# Minibinder contacts on DNA polymerase III subunit psi

The target is the psi subunit of DNA polymerase III from Avibacterium, or possibly one domain of it. The site combines an extended loop, a neighbouring strand and a short stretch of helix.

Target sequence: MKRHQLLLQEMGLSQWQLVRPESLQGVVNIPIDEQVRLVIISETENLPTPLLEDILRSLDLKQNEYLAIHFDFIPHLHVSHEVHYWLLSENSEKIHRTLPYCQKALSQWHSPDWKTFMASPQEKRKLWQQIQGINP

Starting minibinder, 83 residues: GRTVKSPEEFLDLIEKVMEKYIGSVDLSEYREKIISYLEQNPGNRTLIFDFKDGREIEVRLDSNNRVTVKVDGREVPTDDIPL

Backbone model:
């Protein structure tokens, strides 16, 4: 079984590769804990703490129930269960390339980048409508 | 297991583990992204490094900043690795 699983993983060549001058090439993978219910994908490597605290409060999530990652990390994510995805970007091409990697999605919510989102009551209402399934 | 003081020290430890069991590794392109990931995700700080030769290193940083390292599924000691 392990040999068969390794071969299948090697055939999935969409993984993030490490560049090395003198060593073996490797792939970094990010497993998600079974408690994770929300994956937040953004173009910043550091979402502001106030934004994260607001999201945790609004969705009644504990710190171990969300994962916040950069768009570059999504191909490296190992998703074992259904989760919600929240994508923060205006870059249509980046979003398009990323959606096939959003495996086992219960929902896919879209907002502009975090700076625009935080500055806009309209964007906050649009997100809430998506979360409630009111987004026709 | 070993306790680290920062995401930077954790990555330094990971590079030393890789050198011991795999070979010379350069994480410089991804270092800041991994640090940011660890800082944003205090409740989920696990990374798995899969190499083309089939070797695997799993590293985990728990809520007390205690490190667990597994090489090919087997936990290895980290207390004797100099930083």
């Amino acid at each position: 079984m392990k040999r068969h699983q390794l071969l299948l993983q090697e055939m999935g060549l969409s993984q993030w590769q490490l560049v090395r001058p003198e060593s073996l090439q490797g792939v970094v993978n990010i497993p998600i804990d079974e408690q994770v219910r929300l994956v937040i994908i953004s173009e910043t490597e550091n979402l502001p703490t106030p934004l994260l605290e607001d999201i945790l409060r609004s969705l009644d999530l504990k710190q171990n129930e969300y994962l916040a990652i950069h768009f570059d990390f999504i191909p490296h994510l190992h998703v074992s269960h259904e989760v919600h995805y929240w994508l923060l970007s205006e870059n249509s091409e980046k979003i398009h390339r990323t959606l096939p990697y959003c495996q086992k999605a219960l929902s896919q919510w879209h907002s502009p980048d975090w700076k625009t989102f935080m500055a806009s009551p309209q964007e906050k209402r649009k997100l809430w409508q998506q979360i409630q399934g009111i987004n026709p | 297991g070993r306790t680290v003081k920062s995401p930077e020290e954790f990555l330094d430890l990971i590079e030393k583990v890789m050198e011991k069991y795999i070979g010379s590794v350069d994480l410089s392109e991804y270092r800041e992204k991994i640090i940011s990931y660890l800082e944003q995700n205090p409740g989920n700080r696990t990374l798995i490094f899969d190499f083309k030769d089939g070797r695997e290193i799993e590293v985990r940083l728990d809520s007390n900043n205690r490190v667990t390292v597994k090489v090919d599924g087997r936990e290895v000691p980290t207390d004797d690795i100099p930083l």

The structures here are modelled and the outcomes computed, so read every effect on binding as a prediction rather than a measurement.

In the starting design, the binder's second strand runs along the target's loop, with Ile48 and Asp50 making backbone hydrogen bonds to the target's Asn29 and Val27. The binder's second helix faces the target's Glu45, its Tyr66 to His70 strand and its helical Phe73.

## The second helix and the strand beside it

The first mutant combines D26W, E32Y and L47Y, and its predicted binding is sharply reduced. Binder Asp26 has no steady target contact, Glu32 grazes the target's Glu45, and binder Leu47 only brushes the target's Val28 to Ile30. All three become bulky aromatics, and no reliable complex emerges. Crowding is plausible, but cannot be assigned to one replacement.

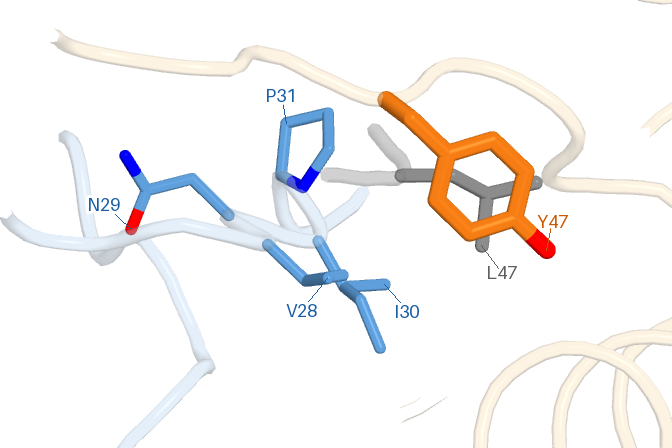
L47Y beside target Val28, Asn29, Ile30 and Pro31, with the old side chain gray, the new one orange and the target's residues blue. Here and below, any dashes link polar atoms that lie close in one sampled model; the description keeps to bonds found in a majority of the models.

Together, K33R, Q40E and F51D are expected to hurt badly. Binder Lys33 forms a salt bridge with the target's Asp72, Gln40 hydrogen-bonds to the target's backbone around Glu45, and Phe51 rests on the target's Leu24 and Gly26. The mutant has no dependable pose. Arginine keeps the charge, but glutamate lacks glutamine's donor group and aspartate puts a charge against a nonpolar surface, making those two the likelier suspects.

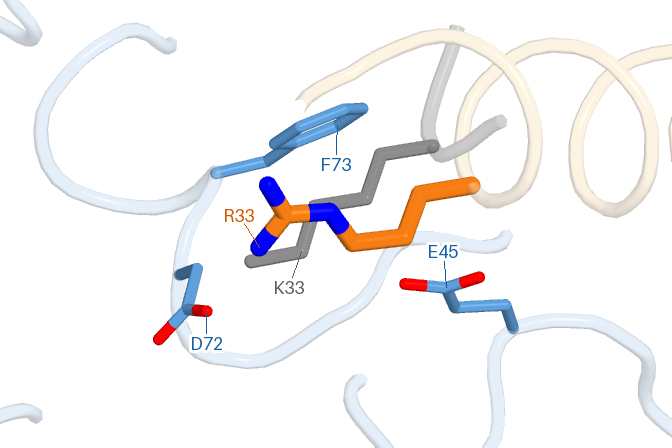
K33R near target Glu45, Asp72 and Phe73, with the mutant laid onto the earlier pose.

A mutant with E32A and L47Y underperforms in silico by a wide margin. The binder's lightly engaged Glu32 shrinks this time, yet placement on the target is again uncertain. Tyrosine at binder position 47 is shared with the first mutant and may be too large beside the target's loop, although it is never tested alone.

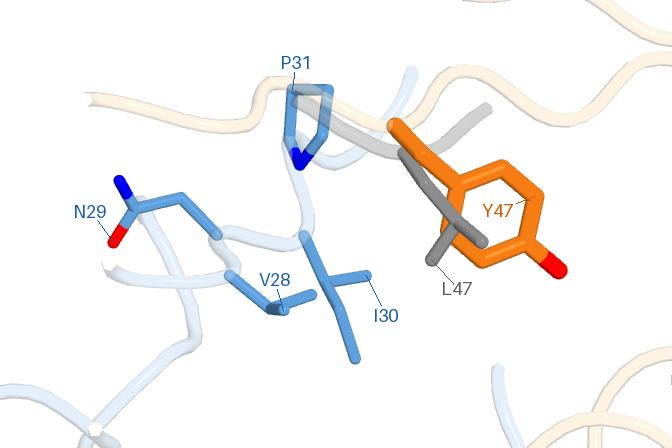
L47Y against target Val28 to Pro31, with the mutant superimposed on the earlier pose.

Y37W alone greatly reduces predicted binding. Binder Tyr37 sits among the target's Ile30, Leu67, Ile69 and Phe73, and with tryptophan the complex is no longer convincingly modelled. This hydrophobic patch seems to accommodate a single ring better than the broader indole.

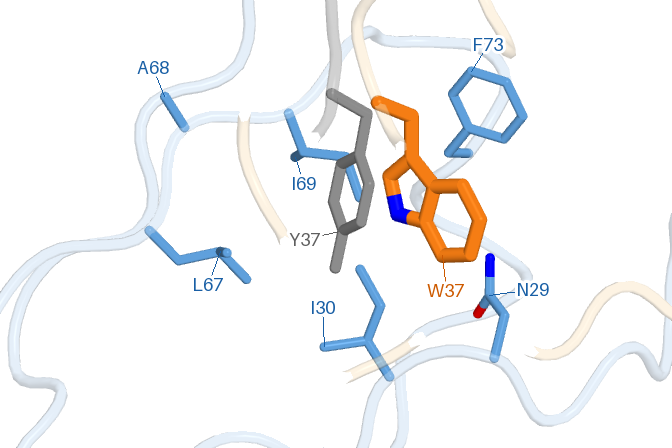
Y37W among target Ile30, Leu67, Ile69 and Phe73.

Predicted binding also falls steeply with Q40F and F51D, which leave the pose unresolved. A rigid ring replaces the binder's hydrogen-bonding Gln40, while aspartate again removes the aromatic cover from the target's Leu24. Either change could be responsible.

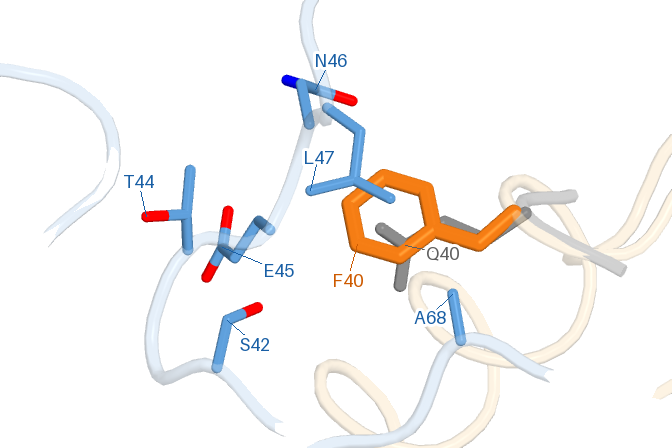
Q40F near target Thr44, Glu45, Leu47 and Ala68.

I48V is expected to help, and this mutant becomes the running best. Binder Val48 keeps isoleucine's backbone hydrogen bond with the target's Asn29 and its contact with Pro31. Elsewhere, binder Gln40 gains a hydrogen bond to the backbone of the target's Ala68. Valine is still beta-branched and suits a strand, and its smaller size may let the binder settle better, though the local contacts show no difference.

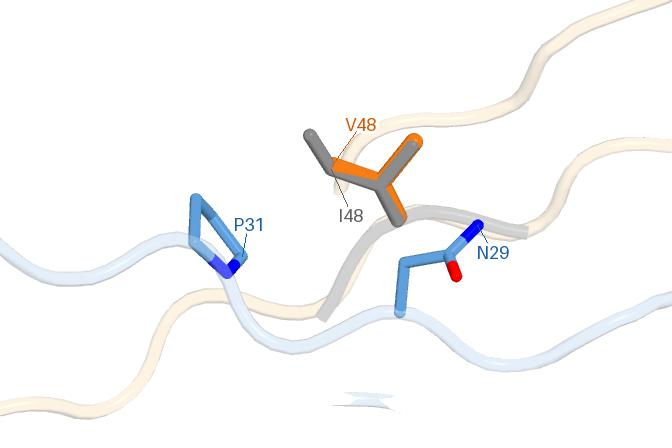
I48V beside target Asn29 and Pro31.

## The helix face and its flanking loops

On the Val48 background, E32K strongly underperforms in silico. Binder Glu32 has no steady target contact here, yet reversing its charge leaves no trustworthy pose. The contacts do not explain this result.

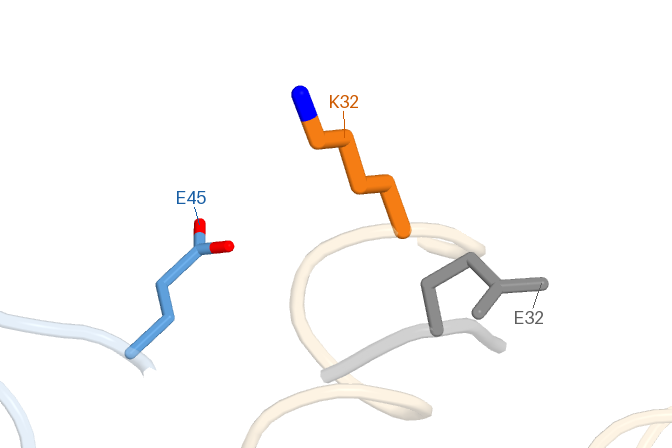
E32K shown with target Glu45.

The combination of V25I, E29K and Y37W is expected to hurt considerably. Binder Val25 and Glu29 make no lasting contact with the target, whereas Tyr37 occupies the hydrophobic patch. The pose is uncertain, as with Y37W alone, so tryptophan may suffice to explain the loss and little can be said about its companions.

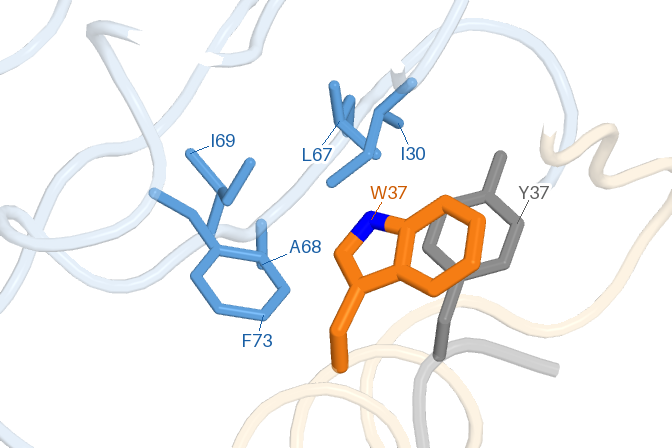
Y37W facing target Ile30, Leu67, Ala68, Ile69 and Phe73.

With S24P, K33L and E39R, predicted binding is improved, and all three carry forward into the running best. The pose shifts. Binder Leu33 gives up lysine's salt bridge and lies against the target's His70, Asp72 and Phe73. Binder Arg39 just reaches the target's Glu45, where glutamate had no steady contact, and Pro24 remains peripheral, as serine was.

Binder Tyr30 trades the target's Trp16 for His76, and Ile34 meets Phe73. Binder Tyr37 loses the target's Ile69, while Gln40 loses its hydrogen bond to the Glu45 backbone and gains one to that of Thr44. A more hydrophobic face toward the target's helix and a positive charge near its Glu45 both make chemical sense, but their contributions cannot be separated.

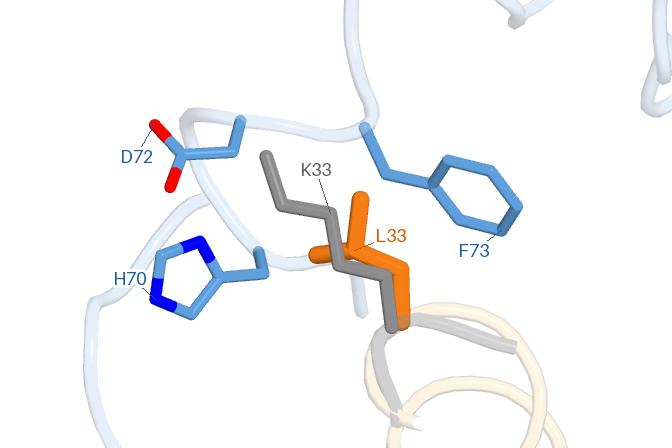
K33L near target His70, Asp72 and Phe73, with the old binder laid onto the new pose.

Pairing N41F with F51Y reduces predicted binding severely. Binder Asn41 hydrogen-bonds to the backbone of the target's Ala68, which a phenylalanine side chain cannot do. The other replacement only adds a hydroxyl to the ring over the target's Leu24. The mutant gives no credible pose, and position 41 has the more drastic change in chemistry.

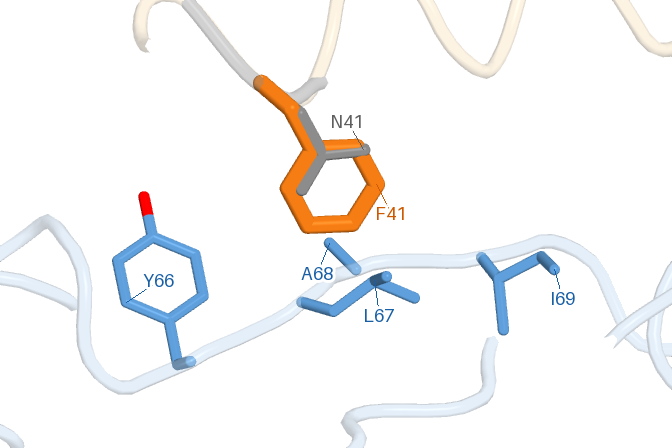
N41F beside target Tyr66 to Ile69, with the mutant placed on the earlier pose.

T46A underperforms the running best in silico. Binder Ala46 still touches the target's Pro31, as threonine does, but the adjacent binder Leu47 loses contact with the target's Ile30. Threonine's branched side chain favors strand geometry and may help hold this segment against the target.

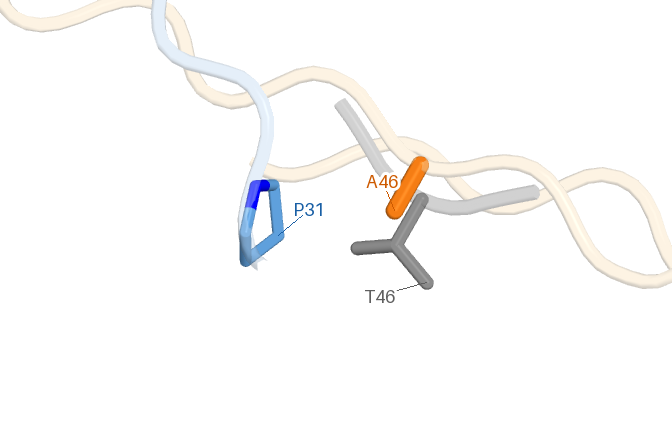
T46A next to target Pro31.

P24L, R39I and F51R together are expected to hurt greatly. The binder loses a rigid loop proline at the edge of the site, a positive charge near the target's Glu45, and the ring that covers the target's Leu24 and Gly26. With no reliable pose, the cause stays open, though a charged residue at binder position 51 again accompanies a large loss.

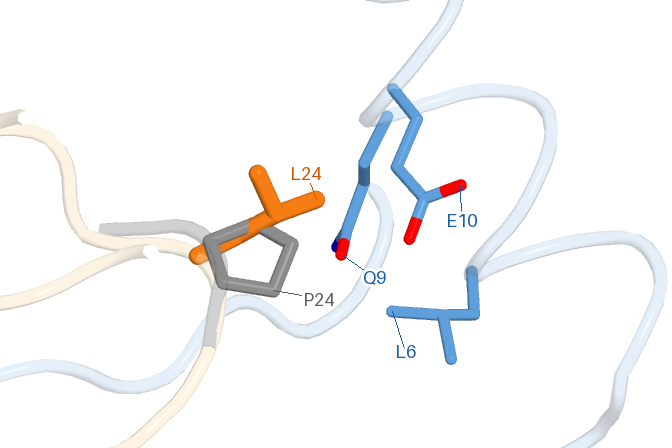
P24L shown with target Leu6, Gln9 and Glu10, with the mutant overlaid on the earlier pose.

Predicted binding is much reduced by Y30R, R39E and L47M. In the running best, binder Tyr30 spans the target's Val28 and His76, and binder Leu47 contacts the target's Val28 and Ile30. The mutant cannot be placed with confidence. Losing the ring, changing leucine's shape and returning an acid to the vicinity of the target's Glu45 could each contribute.

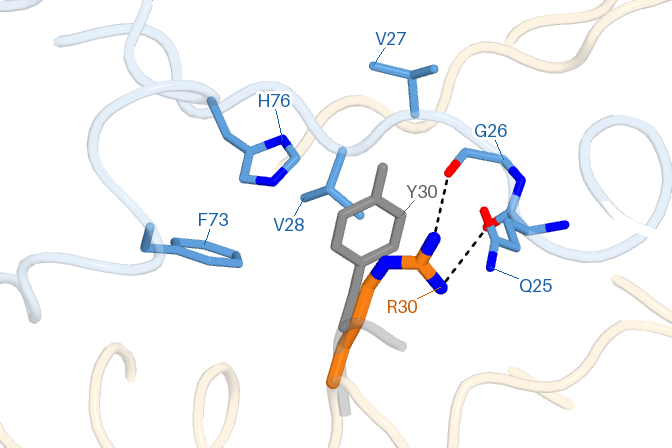
Y30R near target Gly26, Val28, Phe73 and His76.

## Along the target's strand and extended loop

N41M is expected to hurt. Binder Met41 only skims the target's Leu67 and Ala68, and asparagine's hydrogen bond to the Ala68 backbone disappears. The binder's helix rearranges its contacts too: Leu33 leaves the target's His70 and Asp72 for His76, and Ile34 loses Phe73, while Ser36 gains Phe73 and Tyr30 gains Val27. Taken with the N41F mutant, this suggests that the exposed target backbone prefers a polar partner.

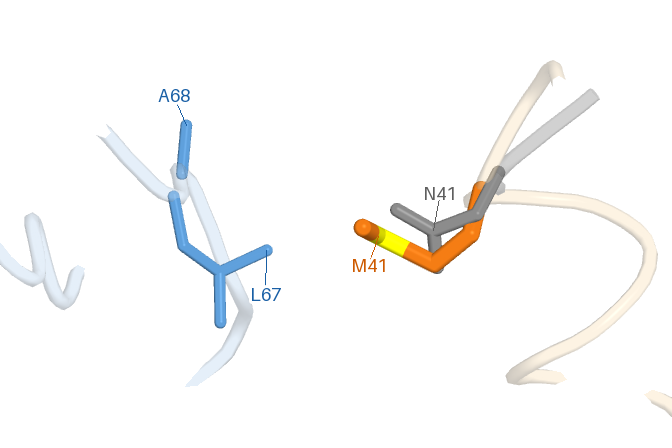
N41M beside target Leu67 and Ala68, with the old binder superimposed on the new pose.

With P24A, F49V and F51Y, predicted binding is essentially unchanged, so the running best stays. Binder Ala24 settles against the target's Leu24, and Val49 contacts Gly26 where phenylalanine contacted Val28. Binder Tyr51 keeps the target's Leu24 and Gly26 and adds Gln25. Binder Ile34 picks up Val28 and Tyr30 reaches Phe73, but Gln40 loses its bond to Thr44; these shifts may cancel. Tyrosine is tolerated at position 51 in this company, which points further toward N41F as the problem in the earlier pair.

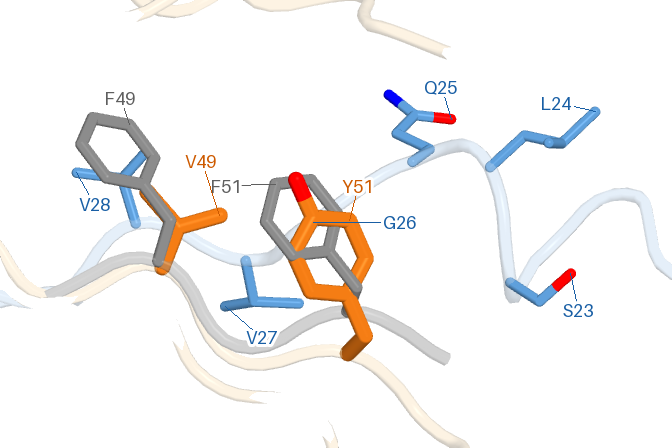
F51Y and F49V along target Ser23 to Val28.

The mutant carrying E32K and Q40M outperforms the running best in silico, and both replacements are kept. Binder Gln40 hydrogen-bonds to the backbone of the target's Thr44 and Ile69; methionine gives up those bonds and lies across Glu45, Ala68, Ile69 and His70. Binder Lys32 grazes the target's Phe73. Binder Ser36 gains a hydrogen bond to the target's Glu45, Leu33 exchanges His70 and Asp72 for His76, and Ile34 loses Phe73.

Flexible methionine may fit a space that suits neither a charge nor a rigid ring, but it is not tested alone. E32K is strongly unfavorable on an earlier background, so either its effect depends on its neighbours or Q40M outweighs it.

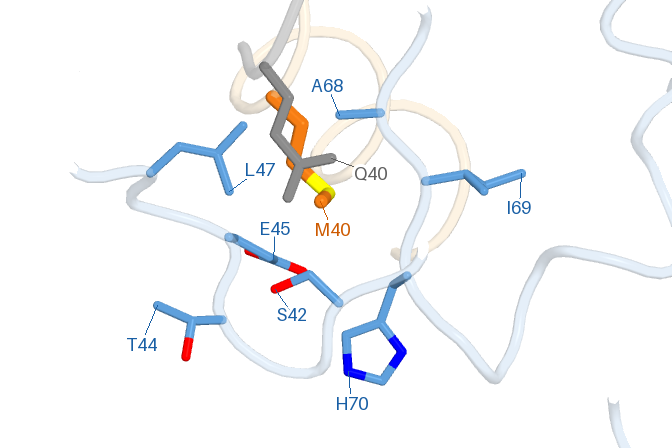
Q40M near target Thr44, Glu45, Ala68, Ile69 and His70.

## The assembled interface

The best design overall carries S24P, E32K, K33L, E39R, Q40M and I48V. It far outperforms the starting design in silico, and its interface is modelled with confidence.

Final sequence: GRTVKSPEEFLDLIEKVMEKYIGPVDLSEYRKLIISYLRMNPGNRTLVFDFKDGREIEVRLDSNNRVTVKVDGREVPTDDIPL

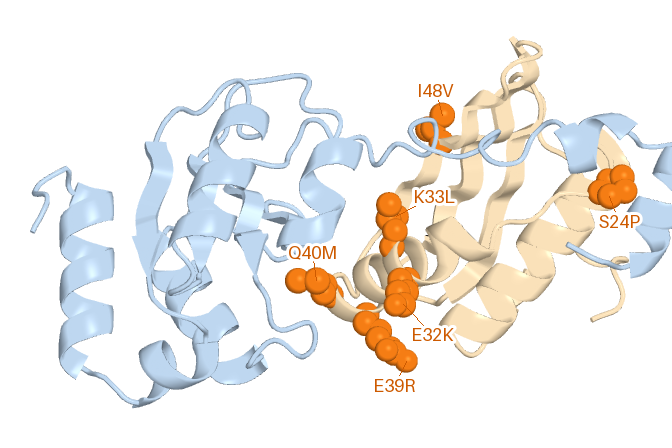
The whole final complex, with the target pale blue, the binder pale orange and the side chains that differ from the start as orange spheres.

The predictions favor a binder strand paired with the target's Val27 and Asn29 through the backbone of positions 50 and 48. Beside the target's Pro31, compact branched side chains do best: valine over isoleucine at binder position 48 and threonine over alanine at 46. Binder Leu47 and Phe49 cover the target's Val28, though valine at 49 is tolerated in one combination. Position 51 appears to need an aromatic ring over the target's Leu24.

On the binder's helix, the favored arrangement places Tyr30 and Leu33 against the target's Val28 and His76, with Leu33 also on Phe73. Binder Tyr37 sits on the target's Ile30 and Leu67, and flexible Met40 on Ala68 to His70. Polar groups complete the modelled interface: binder Asn41 bonds to the target's Ala68 backbone, while the target's Glu45 takes a hydrogen bond from Ser36 and a salt bridge from Arg39.

The clearest predicted penalties come from tryptophan at binder position 37, a nonpolar residue at 41 and alanine at 46. Tyrosine at 47, a charge at 51, and glutamate or phenylalanine at 40 are also best avoided, though that evidence comes only from combined replacements. Lysine at 32 is supported only alongside Met40 and the rest of the final helix.